User: The target is a zinc/iron-chelating domain-containing protein from Myxococcales, possibly just one domain of it.

Its sequence is: MTIDTRGVPECTRCGACCFSDAPDYLAVLGVDSERMGRDAERWTESHNGRLYMRLQDGHCGALQITGDGRYLCSIYEKRPDVCRWLERGSGHCRGELKTKSDRARAALVQLRSRETKPQG

The starting design, a 70-residue minibinder, is: SRLHRRMDALLDRLFDLIDEAKTTEAIFEIIAQNFDEFEEVVRFFDNRGDKRSPFLVVKIYFIRYLRAQQ

In silico complex, binder last:
Amino acid sequence: MTIDTRGVPECTRCGACCFSDAPDYLAVLGVDSERMGRDAERWTESHNGRLYMRLQDGHCGALQITGDGRYLCSIYEKRPDVCRWLERGSGHCRGELKTKSDRARAALVQLRSRETKPQG
Amino acid sequence: SRLHRRMDALLDRLFDLIDEAKTTEAIFEIIAQNFDEFEEVVRFFDNRGDKRSPFLVVKIYFIRYLRAQQ
Repeated sequence: MTIDTRGVPECTRCGACCFSDAPDYLAVLGVDSERMGRDAERWTESHNGRLYMRLQDGHCGALQITGDGRYLCSIYEKRPDVCRWLERGSGHCRGELKTKSDRARAALVQLRSRETKPQG
Repeated sequence: SRLHRRMDALLDRLFDLIDEAKTTEAIFEIIAQNFDEFEEVVRFFDNRGDKRSPFLVVKIYFIRYLRAQQ
């Protein structure tokens, strides 16, 4: 059985669900920490006794945006279960797409501006 | 409200149980042992559109547990 993904970009061209200003946005469970191993030290931080992915510039710190328009997780194979189980095209996915696609697009535009117009 | 605060406390307890587990199998055992509480929490907060991370984690694992029983 396949979830309907019409109108939902490929995840490497979307990035929306990696964006948030809430420091407690992406929970990192004990099982996630075990999977991440030493990567947890780099990419997570604690808030009120619970672990979360660190955010940077309004998105997950592990998110890499490339000039050719890809949104890549630098720890894709080890990412938290909240990310691993978010199905492309699901109601949750579509909700994130609806509310955050403008932010994801803006981040790419800003990156491209820096790459084509030296700051000086 | 008093009911909302009681459900928040239950959510926090269930999240903390899941958070301390080291394997998915252990999480599923926790859900099996506390099934009515997980069902009640998920129903309560899902009906209210809760998007907070503790609830999303609890909901994700509850749904995964149900799928694994099929």

Where does the binder sit?

Reply: The site spans the target's D24–L29 loop, helical G30 and V31, strand residues R50 and Y52, and a mostly helical patch of D81, V82, W85, L86 and H92. The binder's first helix lies against target L29 and R50, while its third runs across the loop and the patch. Every structure and binding outcome here is computed rather than measured.

User: Each round makes a swap in the best binder so far, the reference. Could D19->Q weaken the interaction with the target?

Reply: Yes, it is predicted to. In the first helix, the aspartate rests against target L29 and hydrogen-bonds to G30. Glutamine reaches target V28 and R50 and keeps the backbone-to-backbone bond with G30, but loses the other bond to that residue. The shorter, charged side chain may suit this spot better.

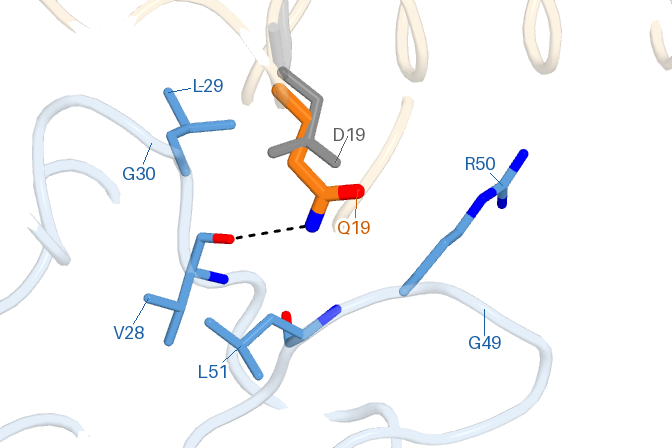
D19->Q near target V28, L29, G30 and R50, with the old side chain gray, the new one orange and target residues blue. Here and below, any dashes link polar atoms that lie close in one sampled model; the text follows the consensus of the predictions, so the two can differ.

User: What's the effect of V57->R on binding?

Reply: Negative, by prediction. This third-helix valine touches target L29. Arginine instead lies against target L26, A27 and V82 and hydrogen-bonds to the loop backbone, while binder L56 loses target H92. Those bonds probably don't repay putting a charge among nonpolar groups.

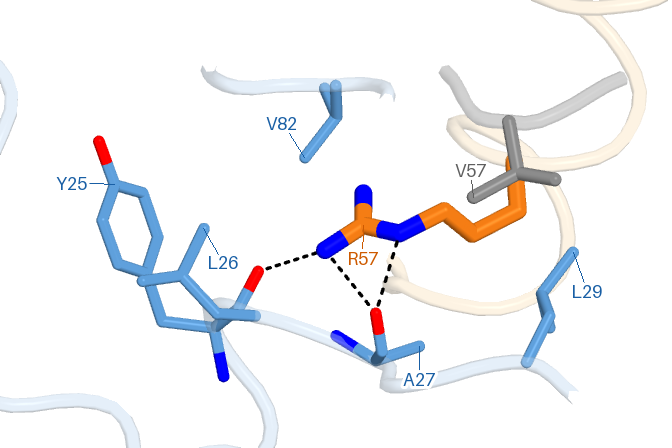
V57->R with target Y25, L26, A27, L29 and V82.

User: Is S53->Y a gain or a loss for binding?

Reply: A predicted loss. The serine, in the third helix, hydrogen-bonds to the backbone of target A27. Tyrosine trades that for contact with target Y25, L26 and V82, and binder A21 gains a backbone bond to target V31. A small polar residue seems to fit the loop better than a ring.

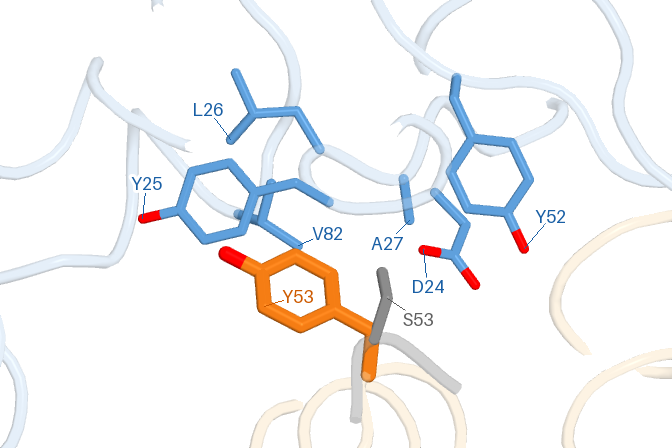
S53->Y with target Y25, L26, A27 and V82.

User: Could I60->W weaken the interaction?

Reply: Unlikely; it is predicted to strengthen it. Isoleucine at this third-helix position meets target V82 and W85. Tryptophan keeps both and extends to L86 and H92, so its broad ring plausibly covers more of this largely nonpolar patch. This variant replaces the starting design as the reference.

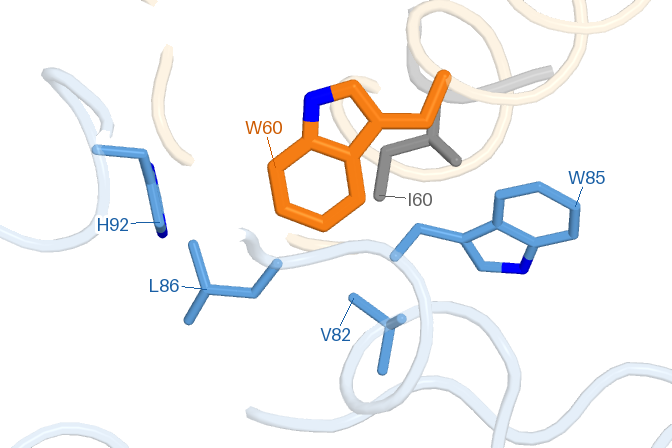
I60->W with target V82, W85, L86 and H92.

User: How does D12->N affect binding?

Reply: Negatively, in the prediction. The first-helix aspartate forms a salt bridge with target R50. Asparagine still touches and hydrogen-bonds to that arginine, but is neutral. Since the two side chains are nearly the same size, the charge is probably what matters.

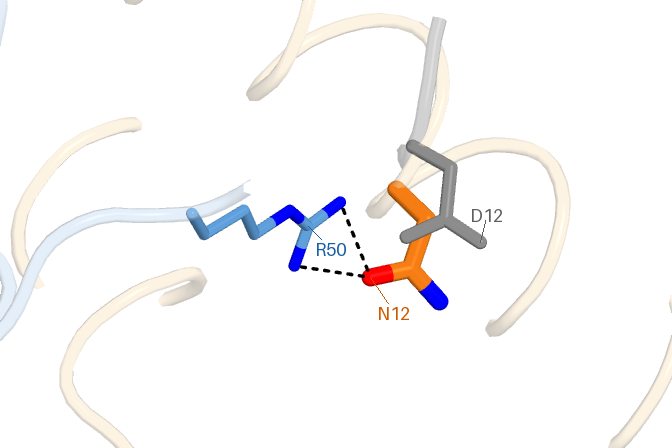
D12->N beside target R50.

User: Would you call R64->Q a gain or a loss?

Reply: A loss, as modelled. In the reference, this third-helix arginine lies against target W85. Glutamine makes no lasting contact, and binder W60 loses target V82 and H92. A long, positively charged side chain may suit the aromatic face of target W85.

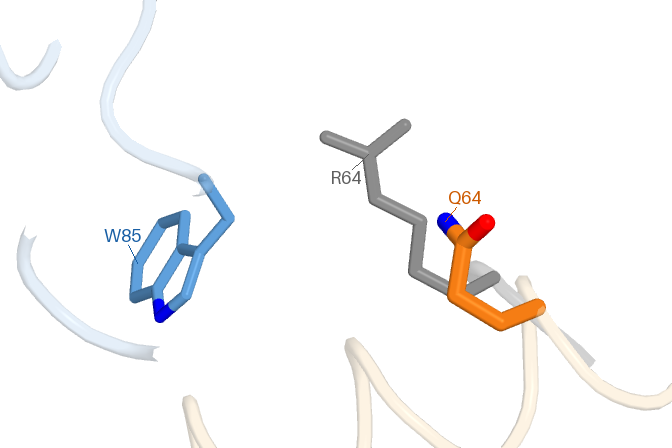
R64->Q beside target W85.

User: Could A21->R weaken binding?

Reply: Unlikely; predicted binding stays similar. This alanine, in a binder loop, only grazes target G30 and V31. With arginine, its backbone bonds to that of target V31, and binder K22 meets target E34. However, binder F15, I27 and S53 lose contacts with target A27, V31 and Y25, respectively. The changes may cancel, and the swap is not kept.

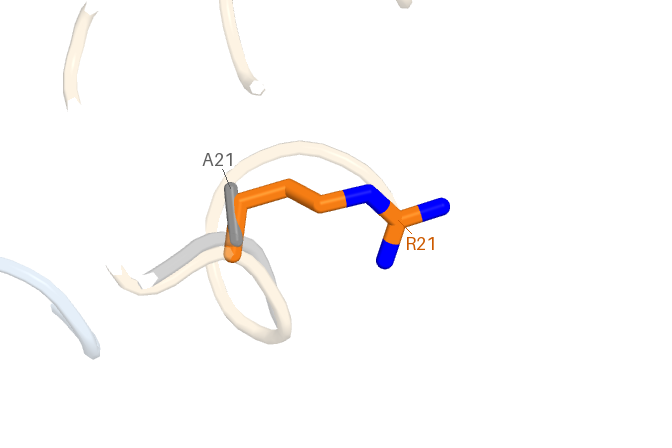
A21->R, with no target residue near enough to draw.

User: What's the effect of L66->K?

Reply: Positive, by prediction. Neither leucine nor lysine at this third-helix position touches the target consistently, so the contacts don't explain the gain. The reference now carries I60->W + L66->K.

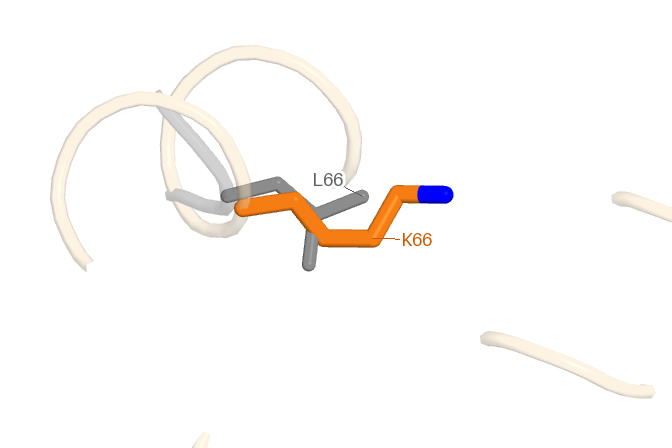
L66->K, with no target residue within drawing range.

User: Is W60->K a gain or a loss, in your view?

Reply: A computed loss. Tryptophan spans target V82, W85, L86 and H92, whereas lysine reaches only W85. Binder F15 and S53 also lose contacts with the target loop, though binder K22 gains target E34. A thin, charged chain is presumably a poor cover for this patch.

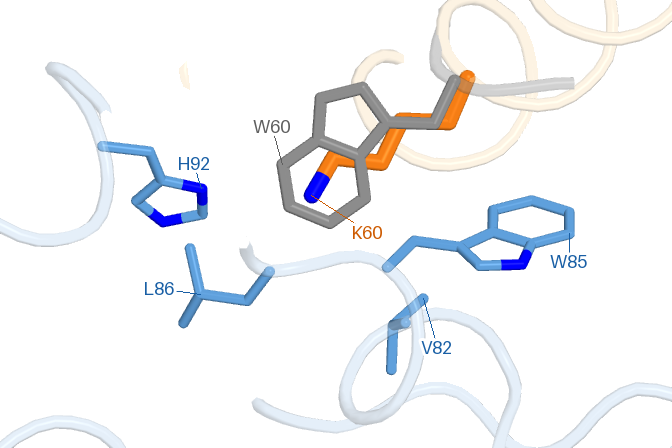
W60->K with target V82, W85, L86 and H92.

User: Could Y61->E weaken the interaction?

Reply: Yes, and the predicted loss is large. This third-helix tyrosine touches target L29 and W85 and hydrogen-bonds to D81. Glutamate retains only W85, and the binder shifts: its S53 leaves the target loop, its T24 and V57 meet target W85, and its R52 meets target Y25. Removing the ring and bringing a negative charge toward target D81 may both contribute.

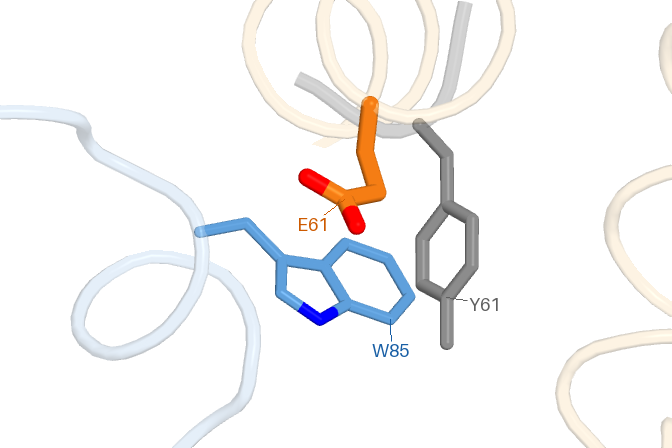
Y61->E near target W85, with the old binder overlaid on the new pose.

User: And the effect of Y61->W?

Reply: Negative, as predicted binding goes. Tryptophan keeps target L29 and a hydrogen bond to D81, but leans against D81 instead of W85. Since it costs less than glutamate, an aromatic hydrogen-bond donor seems useful here, with tyrosine's shape the better fit.

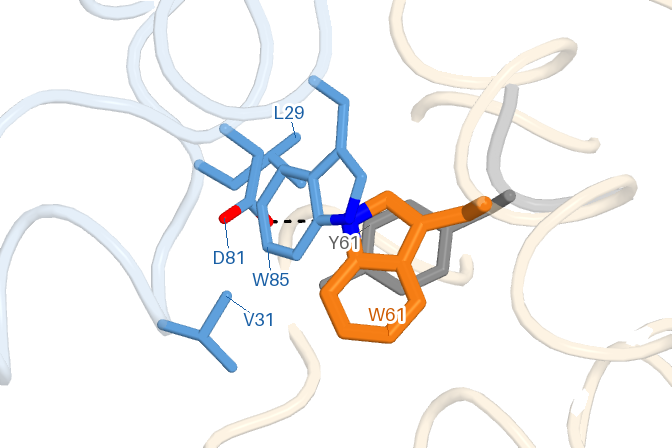
Y61->W with target L29, V31, D81 and W85.

User: Is F15->Y a gain or a loss?

Reply: Seemingly neither; the prediction is a wash. The first-helix phenylalanine sits against target A27, L29 and R50, and tyrosine keeps the latter two. Binder S53 loses some contact with the target loop, while binder K22 gains target E34. Either ring appears adequate, and phenylalanine stays.

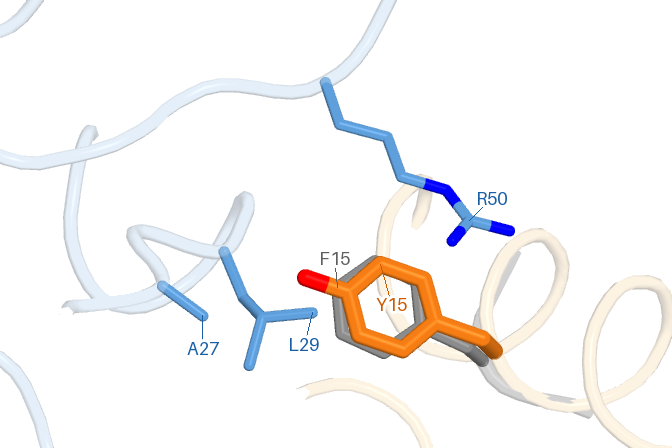
F15->Y with target A27, L29 and R50.

User: Could R64->Y weaken binding?

Reply: Yes, that is the expected result. Tyrosine touches target W85 as arginine does, but binder S53 loses its hold on target L26 and A27. With glutamine also falling short, arginine's charge or reach may matter beyond simple contact.

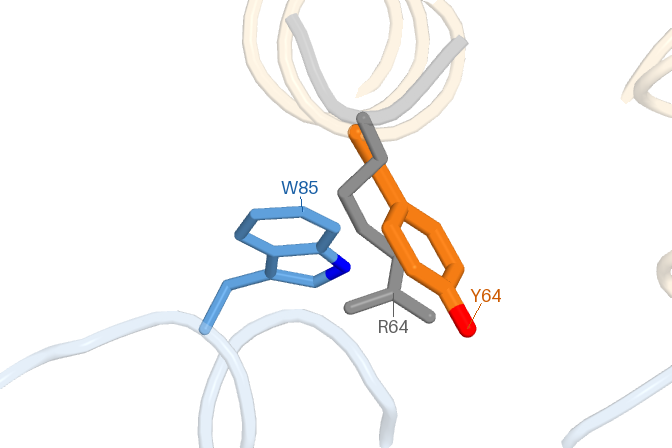
R64->Y beside target W85.

User: What does V57->L do to binding?

Reply: Positive, and strongly so in the prediction. In the reference, valine touches target L29 and V82. Leucine holds both and adds A27 and D81, although binder W60 loses target H92. The longer nonpolar chain probably fills the space between the target's loop and helical patch. The swap joins the reference.

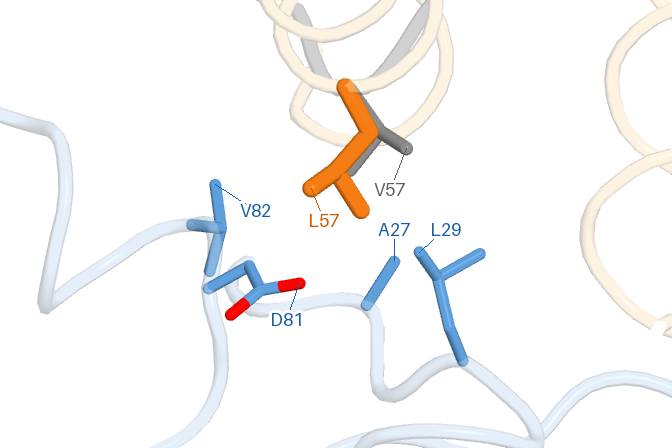
V57->L with target A27, L29, D81 and V82.

User: Does L57->R come out as a gain or a loss?

Reply: A large predicted loss. Arginine keeps target A27, L29 and V82 and forms a salt bridge with D32, but gives up D81. Binder S53 and P54 also lose contacts with the target loop. The salt bridge apparently cannot make up for a snug nonpolar fit.

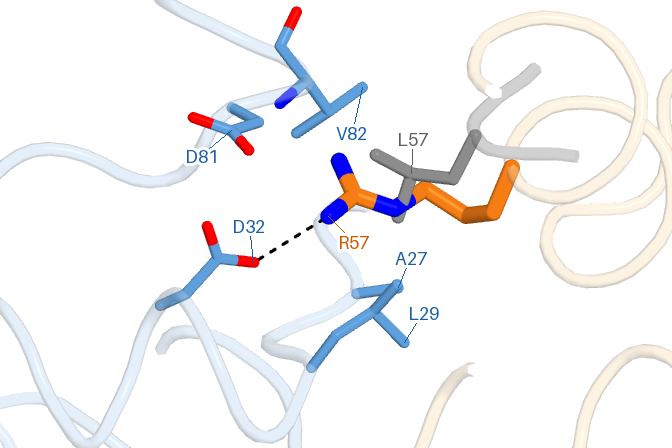
L57->R with target A27, L29, D32, D81 and V82.

User: Could T24->D weaken the interaction?

Reply: Unlikely; it is expected to stay similar. The threonine, in the second helix, just brushes target V31. Aspartate puts a negative charge near target D81 with no evident penalty, perhaps because water screens it at the interface's edge. The reference is unchanged.

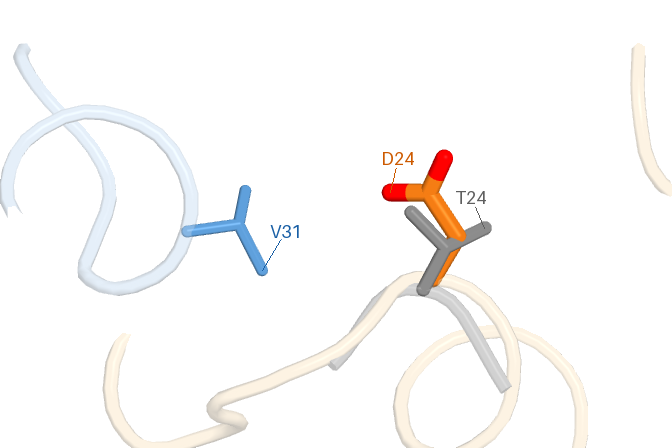
T24->D near target V31.

User: What's the effect of L56->R?

Reply: Neutral, as modelled. This third-helix leucine rests on target H92. Arginine does too and adds a hydrogen bond to it, which may be worth little if water competes for the same groups. Leucine stays.

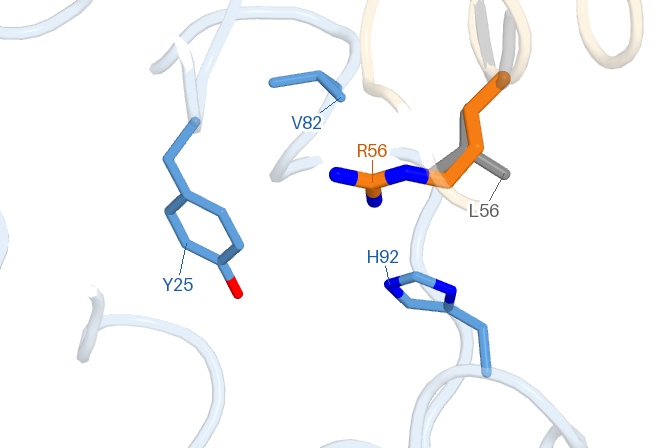
L56->R with target Y25, V82 and H92.

User: Is L57->S a gain or a loss for binding?

Reply: A loss, predicted to be large. Of leucine's target partners A27, L29, D81 and V82, serine keeps only L29, and binder P54 loses target A27. Being small and polar, serine probably leaves the space unfilled.

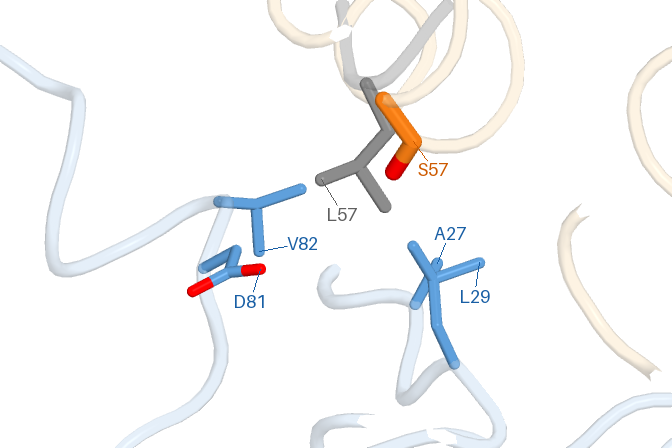
L57->S with target A27, L29, D81 and V82.

User: Could E25->K weaken binding?

Reply: Unlikely; the prediction is about the same. Neither side chain at this second-helix position makes a lasting target contact, which may be why reversing the charge matters little. The swap is not carried forward.

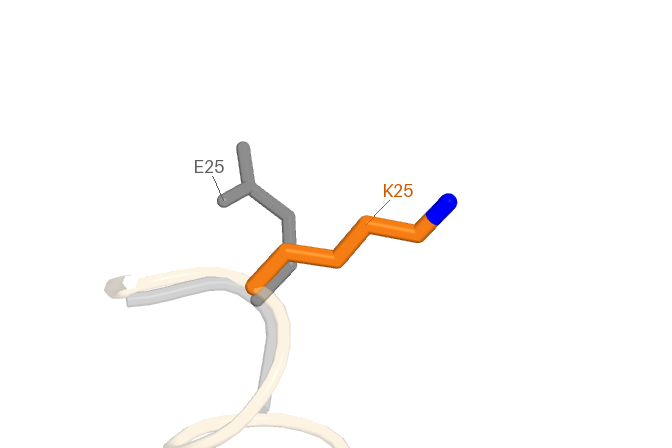
E25->K, with no target residue close enough to show.

User: Which design is best overall?

Reply: The one carrying V57->L + I60->W + L66->K. It is predicted to bind far better than the starting design, and its interface is modelled with confidence.

Its sequence is: SRLHRRMDALLDRLFDLIDEAKTTEAIFEIIAQNFDEFEEVVRFFDNRGDKRSPFLLVKWYFIRYKRAQQ

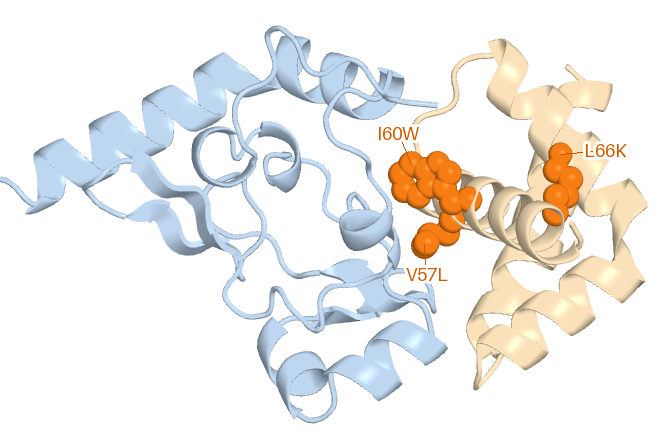
The whole final complex, with the target pale blue, the binder pale orange and the side chains from V57->L + I60->W + L66->K as orange spheres.

User: What does this target want from a binder?

Reply: The predictions favor a well-fitted, largely nonpolar face on the binder's third helix: leucine at 57 between target L29 and V82, tryptophan at 60 over target V82, W85 and L86, and tyrosine at 61 bonding to target D81. Flanking these, they favor a small serine at 53 against the target's loop backbone and arginine at 64 on target W85. Lysine at binder position 66 is also preferred, for no reason the contacts reveal.

On the first helix, they favor aspartate at 12 for target R50, aspartate at 19 for target G30, and either phenylalanine or tyrosine at 15. Binder D16 also pairs with target R50, though no round tests it. Binder positions 21, 24, 25 and 56 tolerate the swaps tried without benefit.

The predictions argue against arginine or serine at binder position 57, lysine at 60, glutamate at 61, a bulky ring at 53, and removing the charge at 12, 19 or 64. Added polar contacts do not appear to compensate for a poorer fit at the center of the site.